# Edits to a minibinder against the DNA polymerase V autoproteolytic subunit

The target was the autoproteolytic subunit of translesion error-prone DNA polymerase V from Xanthomonadaceae, and the binder was an 84-residue miniprotein.

Target sequence: MNMRVACGFPSPAEDFQSGPMSLTDLVVRNPTATFYATAEGESMEGFDIHDGDTLVLDRSIDAQDGDICLVVWDGGLLVKQLYARQGTVRLLSGHPDHPPIELGDGEELHVWGVVTWSFRKHFKRKA

Starting binder sequence: SKRASPIVVSIIQNAIARNLQEPFEELAEILSKEDLAAALEEVIKNNPELKKFEEAVKDYENLSIEEIIQLLSEMAEEYKRQNQ

Co-folded model of the target and the binder:
């Protein structure tokens, strides 16, 4: 559902048209490249991503410095913030117990997807 | 087996529901057979219509990576058949 609040002035109805909008309309930019995943652990708390949060991954985005990414590392998939400046590549966590991963010579960065959104469910009671 | 990664389970579930082959092939290159099997067991637990694949997944040590990818493809086709 999408509802817009007018900014204090009447305007042509078409400019303020409000209609049904699903969450998919808000967060999905490229459906075939979009995946959802459940975050696990505490390593990304510094980026306000917590255990059990739902992540939206977009595989069509070319990762850039500062992006939160799902990266391929050491036989697994990790959520990290990309540091990529002046030929230096590091994979950063948002938690002090998880030091940066330094990519050395001969190691390639493998980003599986860029995290564009996170969502946290607060209502946990079973009906 | 080991507890499945929620991220891997989520990606596999998405790929199965949408009949996408590429994520299966990519995960097979990234993960061990054990980690893939753990994720598949969790997907089957969450999707009773896929229960017929349970024994094959439990027998993963006797499957090649190619056979596991084929198993994923068969699970996606069965999911489609049951949910269209």
């Amino acid at each position: 559902m999408n509802m817009r609040v007018a900014c204090g002035f009447p305007s042509p109805a078409e400019d303020f048209q409000s209609g049904p909008m699903s969450l998919t309309d808000l967060v999905v930019r490229n459906p075939t490249a979009t995946f959802y995943a459940t975050a696990e652990g505490e390593s990304m708390e510094g980026f306000d991503i917590h255990d059990g949060d739902t992540l939206v991954l977009d595989r069509s985005i070319d990762a850039q410095d500062g992006d939160i990414c799902l990266v391929v590392w050491d036989g697994g998939l990790l959520v990290k913030q990309l540091y990529a400046r002046q030929g230096t590549v590091r994979l950063l966590s948002g938690h002090p117990d998880h030091p940066p991963i330094e990519l050395g010579d001969g190691e390639e960065l493998h980003v599986w997807g860029v995290v564009t959104w996170s969502f946290r469910k607060h209502f946990k009671r079973k009906a | 087996s080991k507890r499945a990664s929620p991220i891997v389970v989520s990606i596999i579930q998405n790929a199965i529901a949408r009949n996408l082959q590429e994520p299966f092939e990519e995960l097979a290159e990234i993960l061990s057979k054990e980690d893939l099997a753990a994720a598949l067991e969790e997907v089957i637990k969450n999707n009773p219509e896929l229960k017929k694949f349970e024994e094959a997944v439990k027998d993963y040590e006797n499957l090649s990576i190619e056979e596991i990818i084929q198993l994923l493809s068969e699970m996606a086709e069965e999911y489609k058949r049951q949910n269209q």

The site lay mostly on the target's β-strands, where F35, A37, L70, V72 and W112 offered a hydrophobic surface, accompanied by charged E40 and R59. Binder helix 1 packed there and hydrogen-bonded to exposed target backbone between P31 and T38, while helix 2 reached target F35, R59, V72, G76 and W112. All structures and binding outcomes were computed, and none was measured in the laboratory.

The best design at each stage, called the working design, served as parent and reference for the next variant.

## 1. R3Q/E26F/I30V

Binder R3, in the N-terminal loop, formed a salt bridge with target E40. On helix 2, E26 paired with target R59 and hydrogen-bonded to W112, while I30 packed against target V72 and G76. The combination was predicted to hurt binding and was dropped.

Q3 had no steady contact, V30 touched only target V72, and F26 lay against target V72, L77, H110 and W112. The added aromatic packing may not have repaid the loss of the salt bridges, although no edit was isolated.

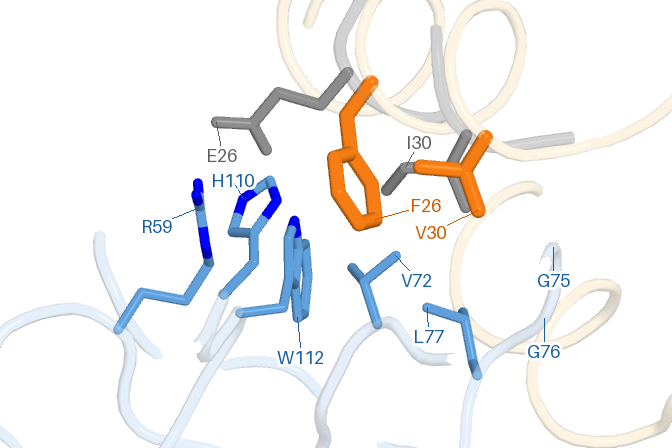
E26F and I30V near target R59, V72, H110 and W112, with old side chains gray, new ones orange and target residues blue. Dashes in these pictures mark polar contacts in a single prediction; the discussion ignores those that don't recur across predictions.

## 2. P6A/A15S/E26G

On binder helix 1, P6 rested against target E40 and A15 had no steady contact; E26 on helix 2 engaged target R59 and W112. Predicted engagement faded sharply, and the starting design was retained.

No reliable bound arrangement emerged. Glycine cannot form a salt bridge and tends to destabilize helices, making E26G a plausible cause, but the other edits may have contributed.

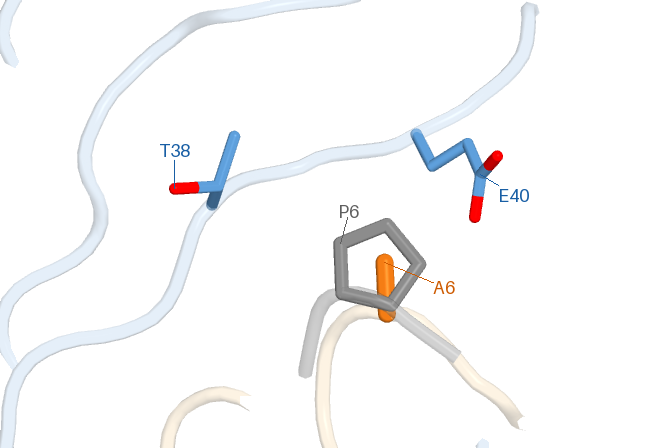
P6A with target T38 and E40.

## 3. P23E

Binder P23, on helix 2, packed against target F35. The change was predicted to help binding, and this variant became the working design.

E23 kept the F35 contact and added a salt bridge to target R59. Binder E26 also gained a hydrogen bond to target H110, and binder L31 settled against target G76 and L77. Glutamate probably suited the position because its methylene groups could meet the aromatic ring while its carboxylate reached the arginine.

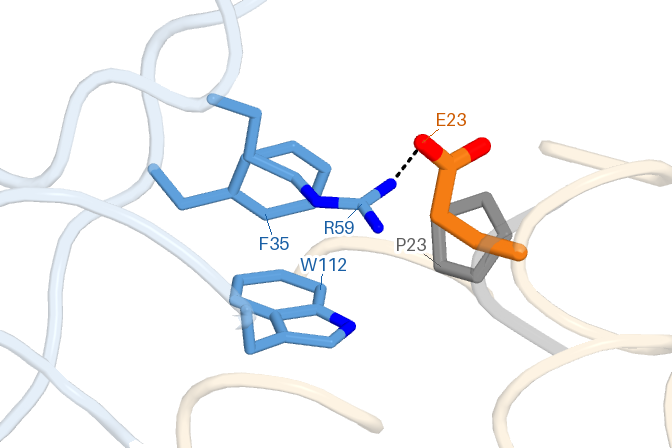
P23E with target F35, R59 and W112.

## 4. S10T

Binder S10, on helix 1, packed against target A37 and hydrogen-bonded to the T38 backbone. In predicted binding, S10T fell below the working design and was not kept.

T10 hydrogen-bonded to the backbone of both target Y36 and T38 but lost the A37 packing. Its extra methyl group may have altered the fit against the strand in this design, with the additional hydrogen bond bringing no net benefit.

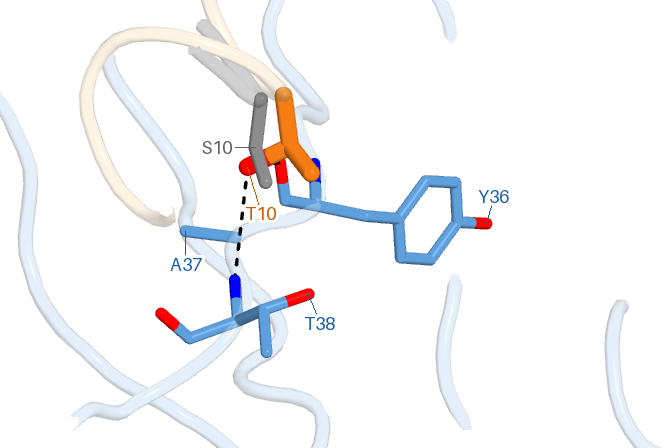
S10T with target Y36, A37 and T38.

## 5. V8L/S10M/I11L

These edits all lay on binder helix 1, where V8 grazed target L77, S10 met target A37 and the T38 backbone, and I11 packed against target W112. The variant was expected to bind far worse and was discarded.

The binder could not be placed with confidence. Methionine lacks serine's hydroxyl and may have been too large so close to the target backbone, though the reshaped hydrophobic side chains at 8 and 11 could also have mattered.

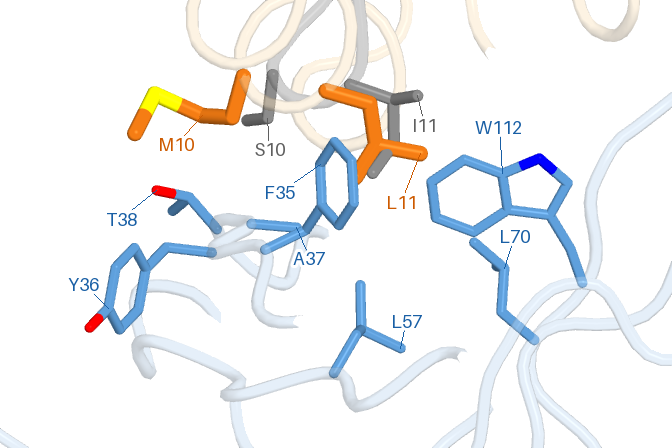
I11L and S10M near target F35, A37, T38, L70 and W112.

## 6. I30Y

Binder I30, on helix 2, packed against target V72. The edit appeared to weaken predicted binding and was set aside.

Y30 kept V72 and reached target H110, while binder E26 lost its hydrogen bond to that histidine. In this setting, the ring may have displaced a useful polar contact.

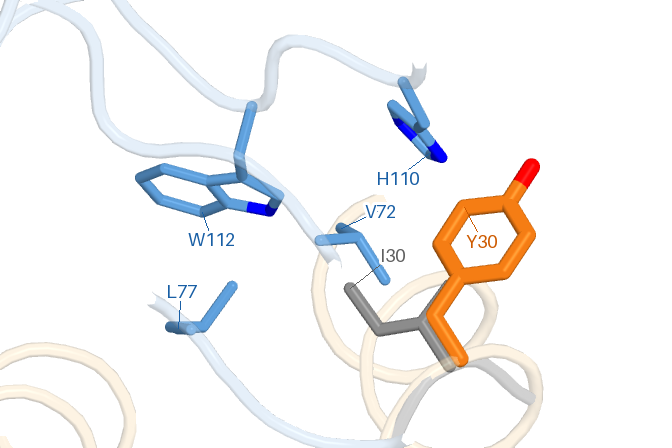
I30Y with target V72, L77, H110 and W112.

## 7. I7M

Binder I7, on helix 1, packed against target A37 and L70. Modelled engagement declined with methionine, so isoleucine stayed.

M7 packed against target L70 and V79 and made a main-chain hydrogen bond with T38, but left A37. Binder S10 gained a hydrogen bond to target T38, and binder I30 reached target H110. Despite these additions, flexible methionine may have fitted less snugly than β-branched isoleucine.

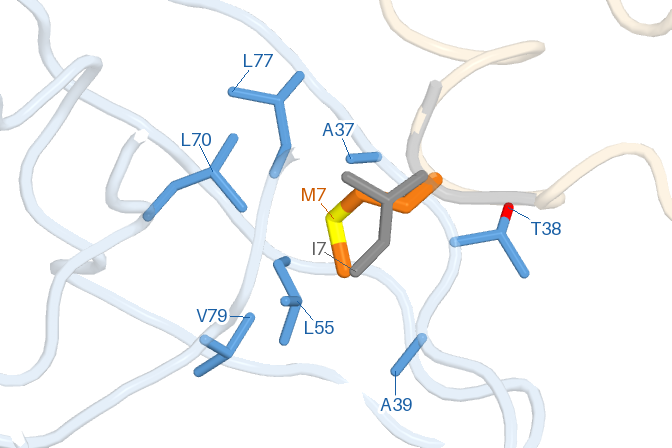
I7M with target A37, T38, L70 and V79.

## 8. N14Q/I30Y/I69V

Binder N14, on helix 1, packed against target F35 and hydrogen-bonded to the Y36 backbone. I30 touched target V72, and I69, on helix 5, had no steady contact. Together the edits were predicted to improve binding, and all were carried into the new working design.

Q14 kept the asparagine's contacts and added packing against target Y36, Y30 spanned target V72 and H110, and V69 remained without a partner. Binder S32 came to rest on target G75, while binder S10 lost its hydrogen bond to the target T38 backbone. Since I30Y alone had been unfavorable, the gain presumably depended on one or both companions. Glutamine's longer reach is a plausible explanation, but N14Q was not tested alone.

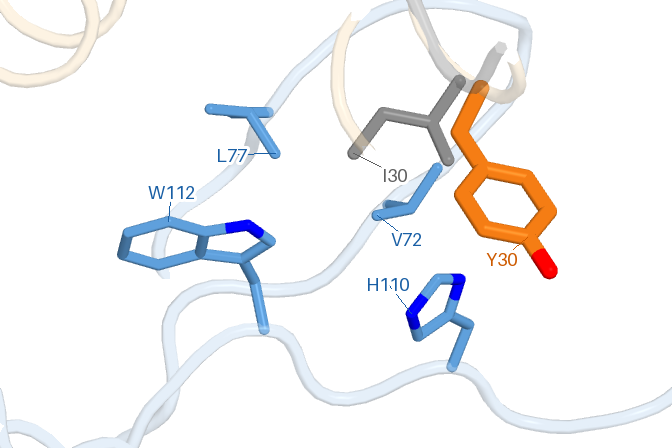
I30Y with target V72, L77, H110 and W112.

## 9. S10T

In the updated working design, binder S10 only packed against target A37. Predicted binding with threonine was about level, and the edit was not adopted.

T10 brushed target Y36, A37 and T38, and binder E26 gained packing against target W112. The contrast with variant 4 suggests that threonine's cost depended on the surrounding interface, which no longer included serine's backbone hydrogen bond.

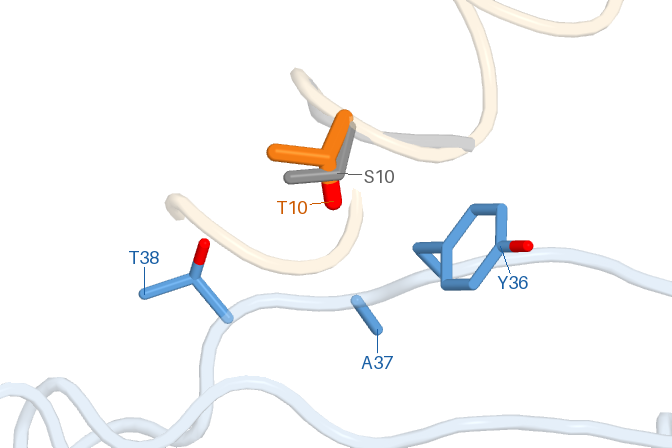
S10T with target Y36, A37 and T38.

## 10. I12L

Binder I12 lay on helix 1 without a steady target contact. With leucine in place, the binder was expected to bind about as well, and the working design stood.

L12 likewise had no partner, which probably explains the tolerance. Elsewhere, binder E26 gained packing against target W112, while binder R3 and S32 lost their contacts with target E40 and G75, respectively, at no evident net cost.

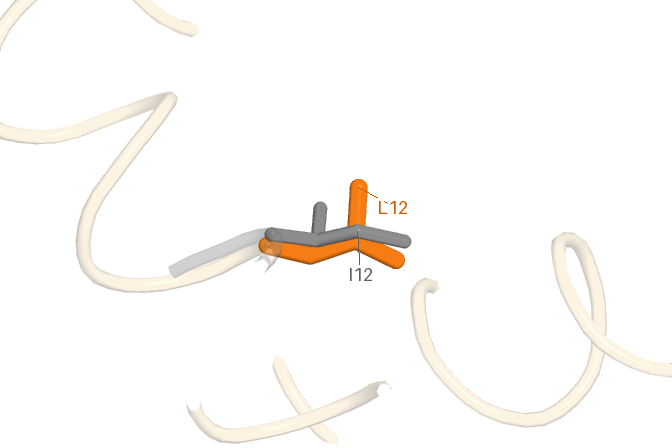
I12L, with no target residue close enough to be drawn.

## 11. S10T/E22A/E55A

Binder S10 touched target A37, whereas E22 on helix 2 and E55 on helix 4 made no steady contacts. The combination appeared neutral for predicted binding and was not carried forward.

T10 again only skimmed target Y36 through T38, and neither alanine engaged the target. Binder I11 gained target F35, while the binder R3 salt bridge and S32 packing were lost. The removed glutamates seemed dispensable, consistent with their lack of target partners.

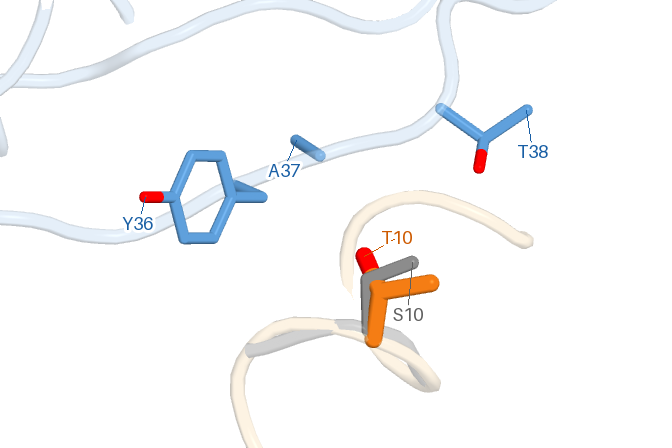
S10T with target Y36, A37 and T38.

## 12. I7L/V8M/L31N

Binder I7 packed against target A37 and L70, V8 against target L77, and L31, in the loop after helix 2, against target G76 and L77. Predicted engagement weakened, and the edits were rejected.

L7 exchanged target A37 for V79, as methionine had, and M8 kept L77. N31 made only glancing contacts. Binder I11 gained target F35 and L70, and binder E26 gained target W112. A poorer fit at 7 or a polar amide on the hydrophobic patch at 31 could each explain the decline.

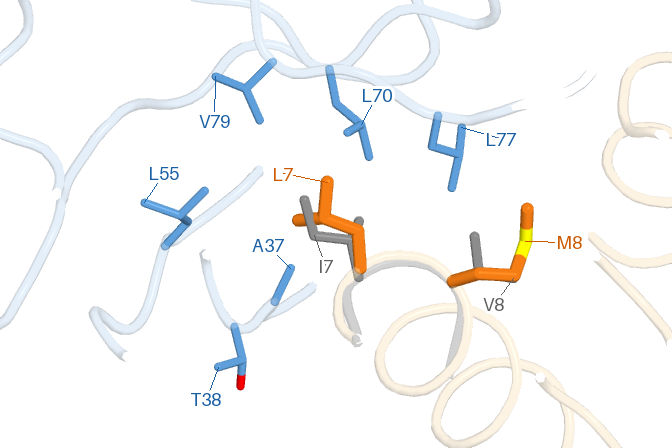
I7L and V8M near target A37, L70, L77 and V79.

## 13. E26I

Binder E26 formed a salt bridge with target R59. Its replacement was predicted to hurt binding severely, so glutamate was retained.

I26 made only marginal contact with target R59, H110 and W112. This single edit apparently removed an important charge pair without supplying useful packing, in keeping with the declines in variants 1 and 2, which also lacked E26.

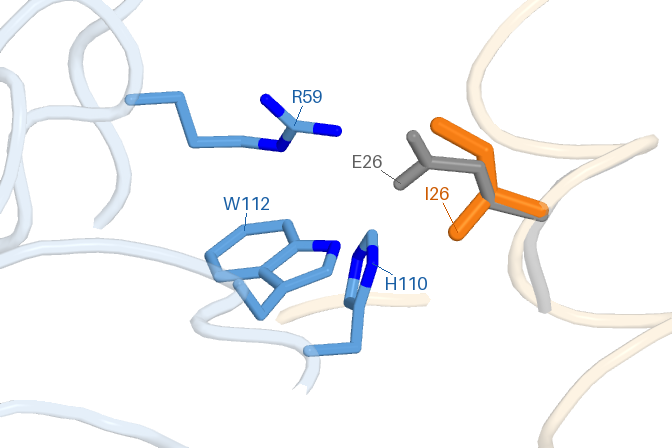
E26I with target R59, H110 and W112.

## 14. R3S/V8L/R18K

Binder R3 paired with target E40, and V8 packed against target L77. R18, on helix 1, hydrogen-bonded to the backbone of target P31, T32 and T34. The prediction placed this variant below the working design, which remained unchanged.

S3 had no steady contact, L8 kept target L77, and K18 reached target P31 and T34 but not T32. Binder L31 gained target V72, while binder E23 lost target F35. Lysine cannot span backbone carbonyls as broadly as arginine, a plausible cost, particularly as the R3 salt bridge had lapsed in neutral variants. No edit was isolated, however.

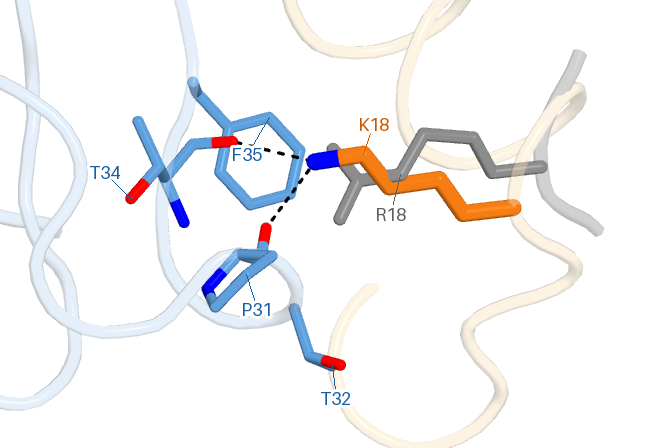
R18K with target P31, T32, T34 and F35.

## 15. E23D

Binder E23 packed against target F35 and R59 and formed a salt bridge with the latter. With aspartate in place, the binder was expected to bind less well, and the edit was dropped.

D23 preserved the salt bridge but lost both packing contacts. Binder I11 gained target F35, and binder R3 lost target E40. Because the charge was unchanged, the result suggests that glutamate's extra methylene mattered.

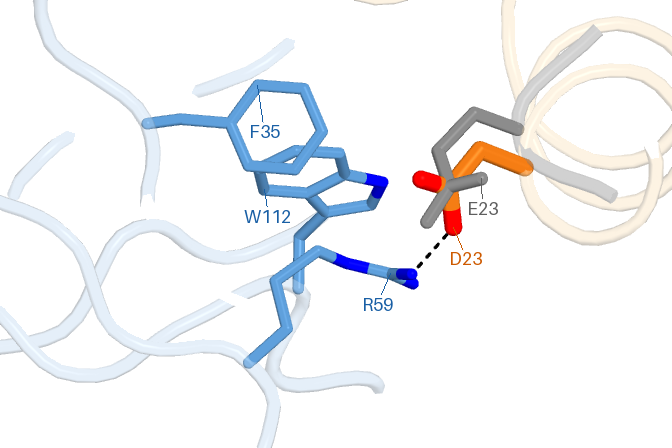
E23D with target F35, R59 and W112.

## 16. K80A

Binder K80, on helix 5, had no steady target contact. The edit seemed neutral for predicted binding and was not adopted.

A80 also made no contact, consistent with a position outside the interface.

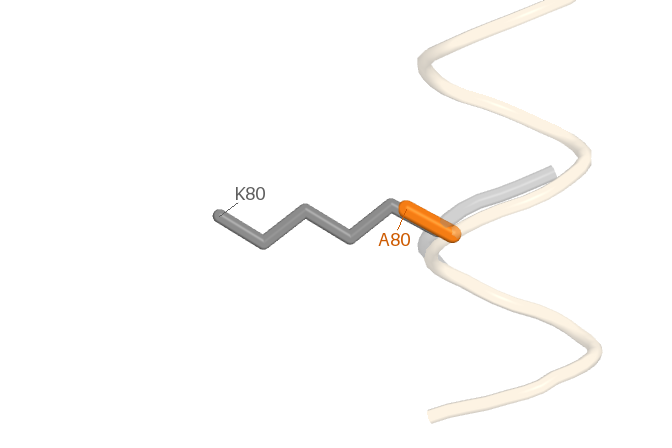
K80A, with no target residue close enough to be drawn.

## The final design and the target's preferences

The best design was variant 8, carrying N14Q/P23E/I30Y/I69V. It had a confidently modelled interface and was predicted to bind far better than the starting design.

Final binder sequence: SKRASPIVVSIIQQAIARNLQEEFEELAEYLSKEDLAAALEEVIKNNPELKKFEEAVKDYENLSIEEIVQLLSEMAEEYKRQNQ

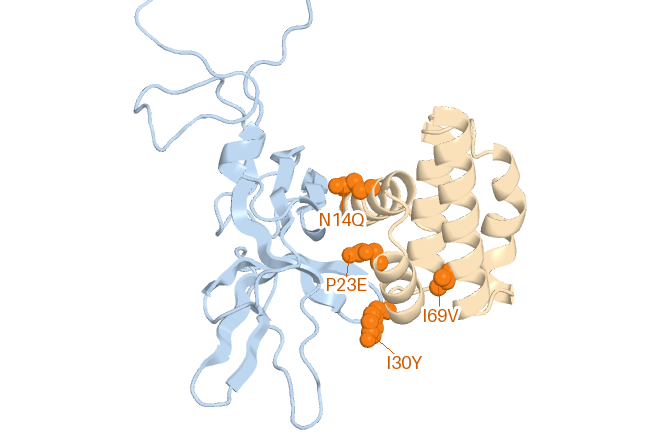
The final complex, with the target pale blue, the binder pale orange and side chains differing from the start shown as orange spheres.

The predictions favored glutamates at binder positions 23 and 26, both paired with target R59, with position 23 long enough to pack against target F35 as well. Along helix 1, they favored isoleucine at 7 against target A37 and L70, a small residue at 10, an amide at 14 for the target Y36 backbone, and probably arginine at 18 for the backbone of target P31, T32 and T34. Binder V8, I11, L20 and L31 supplied hydrophobic cover for target L77, W112 and F35, although their individual contributions were not established. Y30, against target V72 and H110, was favored only alongside N14Q/I69V.

The predictions argued most clearly against removing the charge at binder position 26, shortening the side chain at 23 to aspartate, or placing methionine at 7. Bulk at 10 and polarity at 31 were suspect only from combined edits. Edits at non-contacting positions 12, 22, 55 and 80 appeared to offer little, and extra contacts did not reliably improve predicted binding when they came at the expense of existing ones.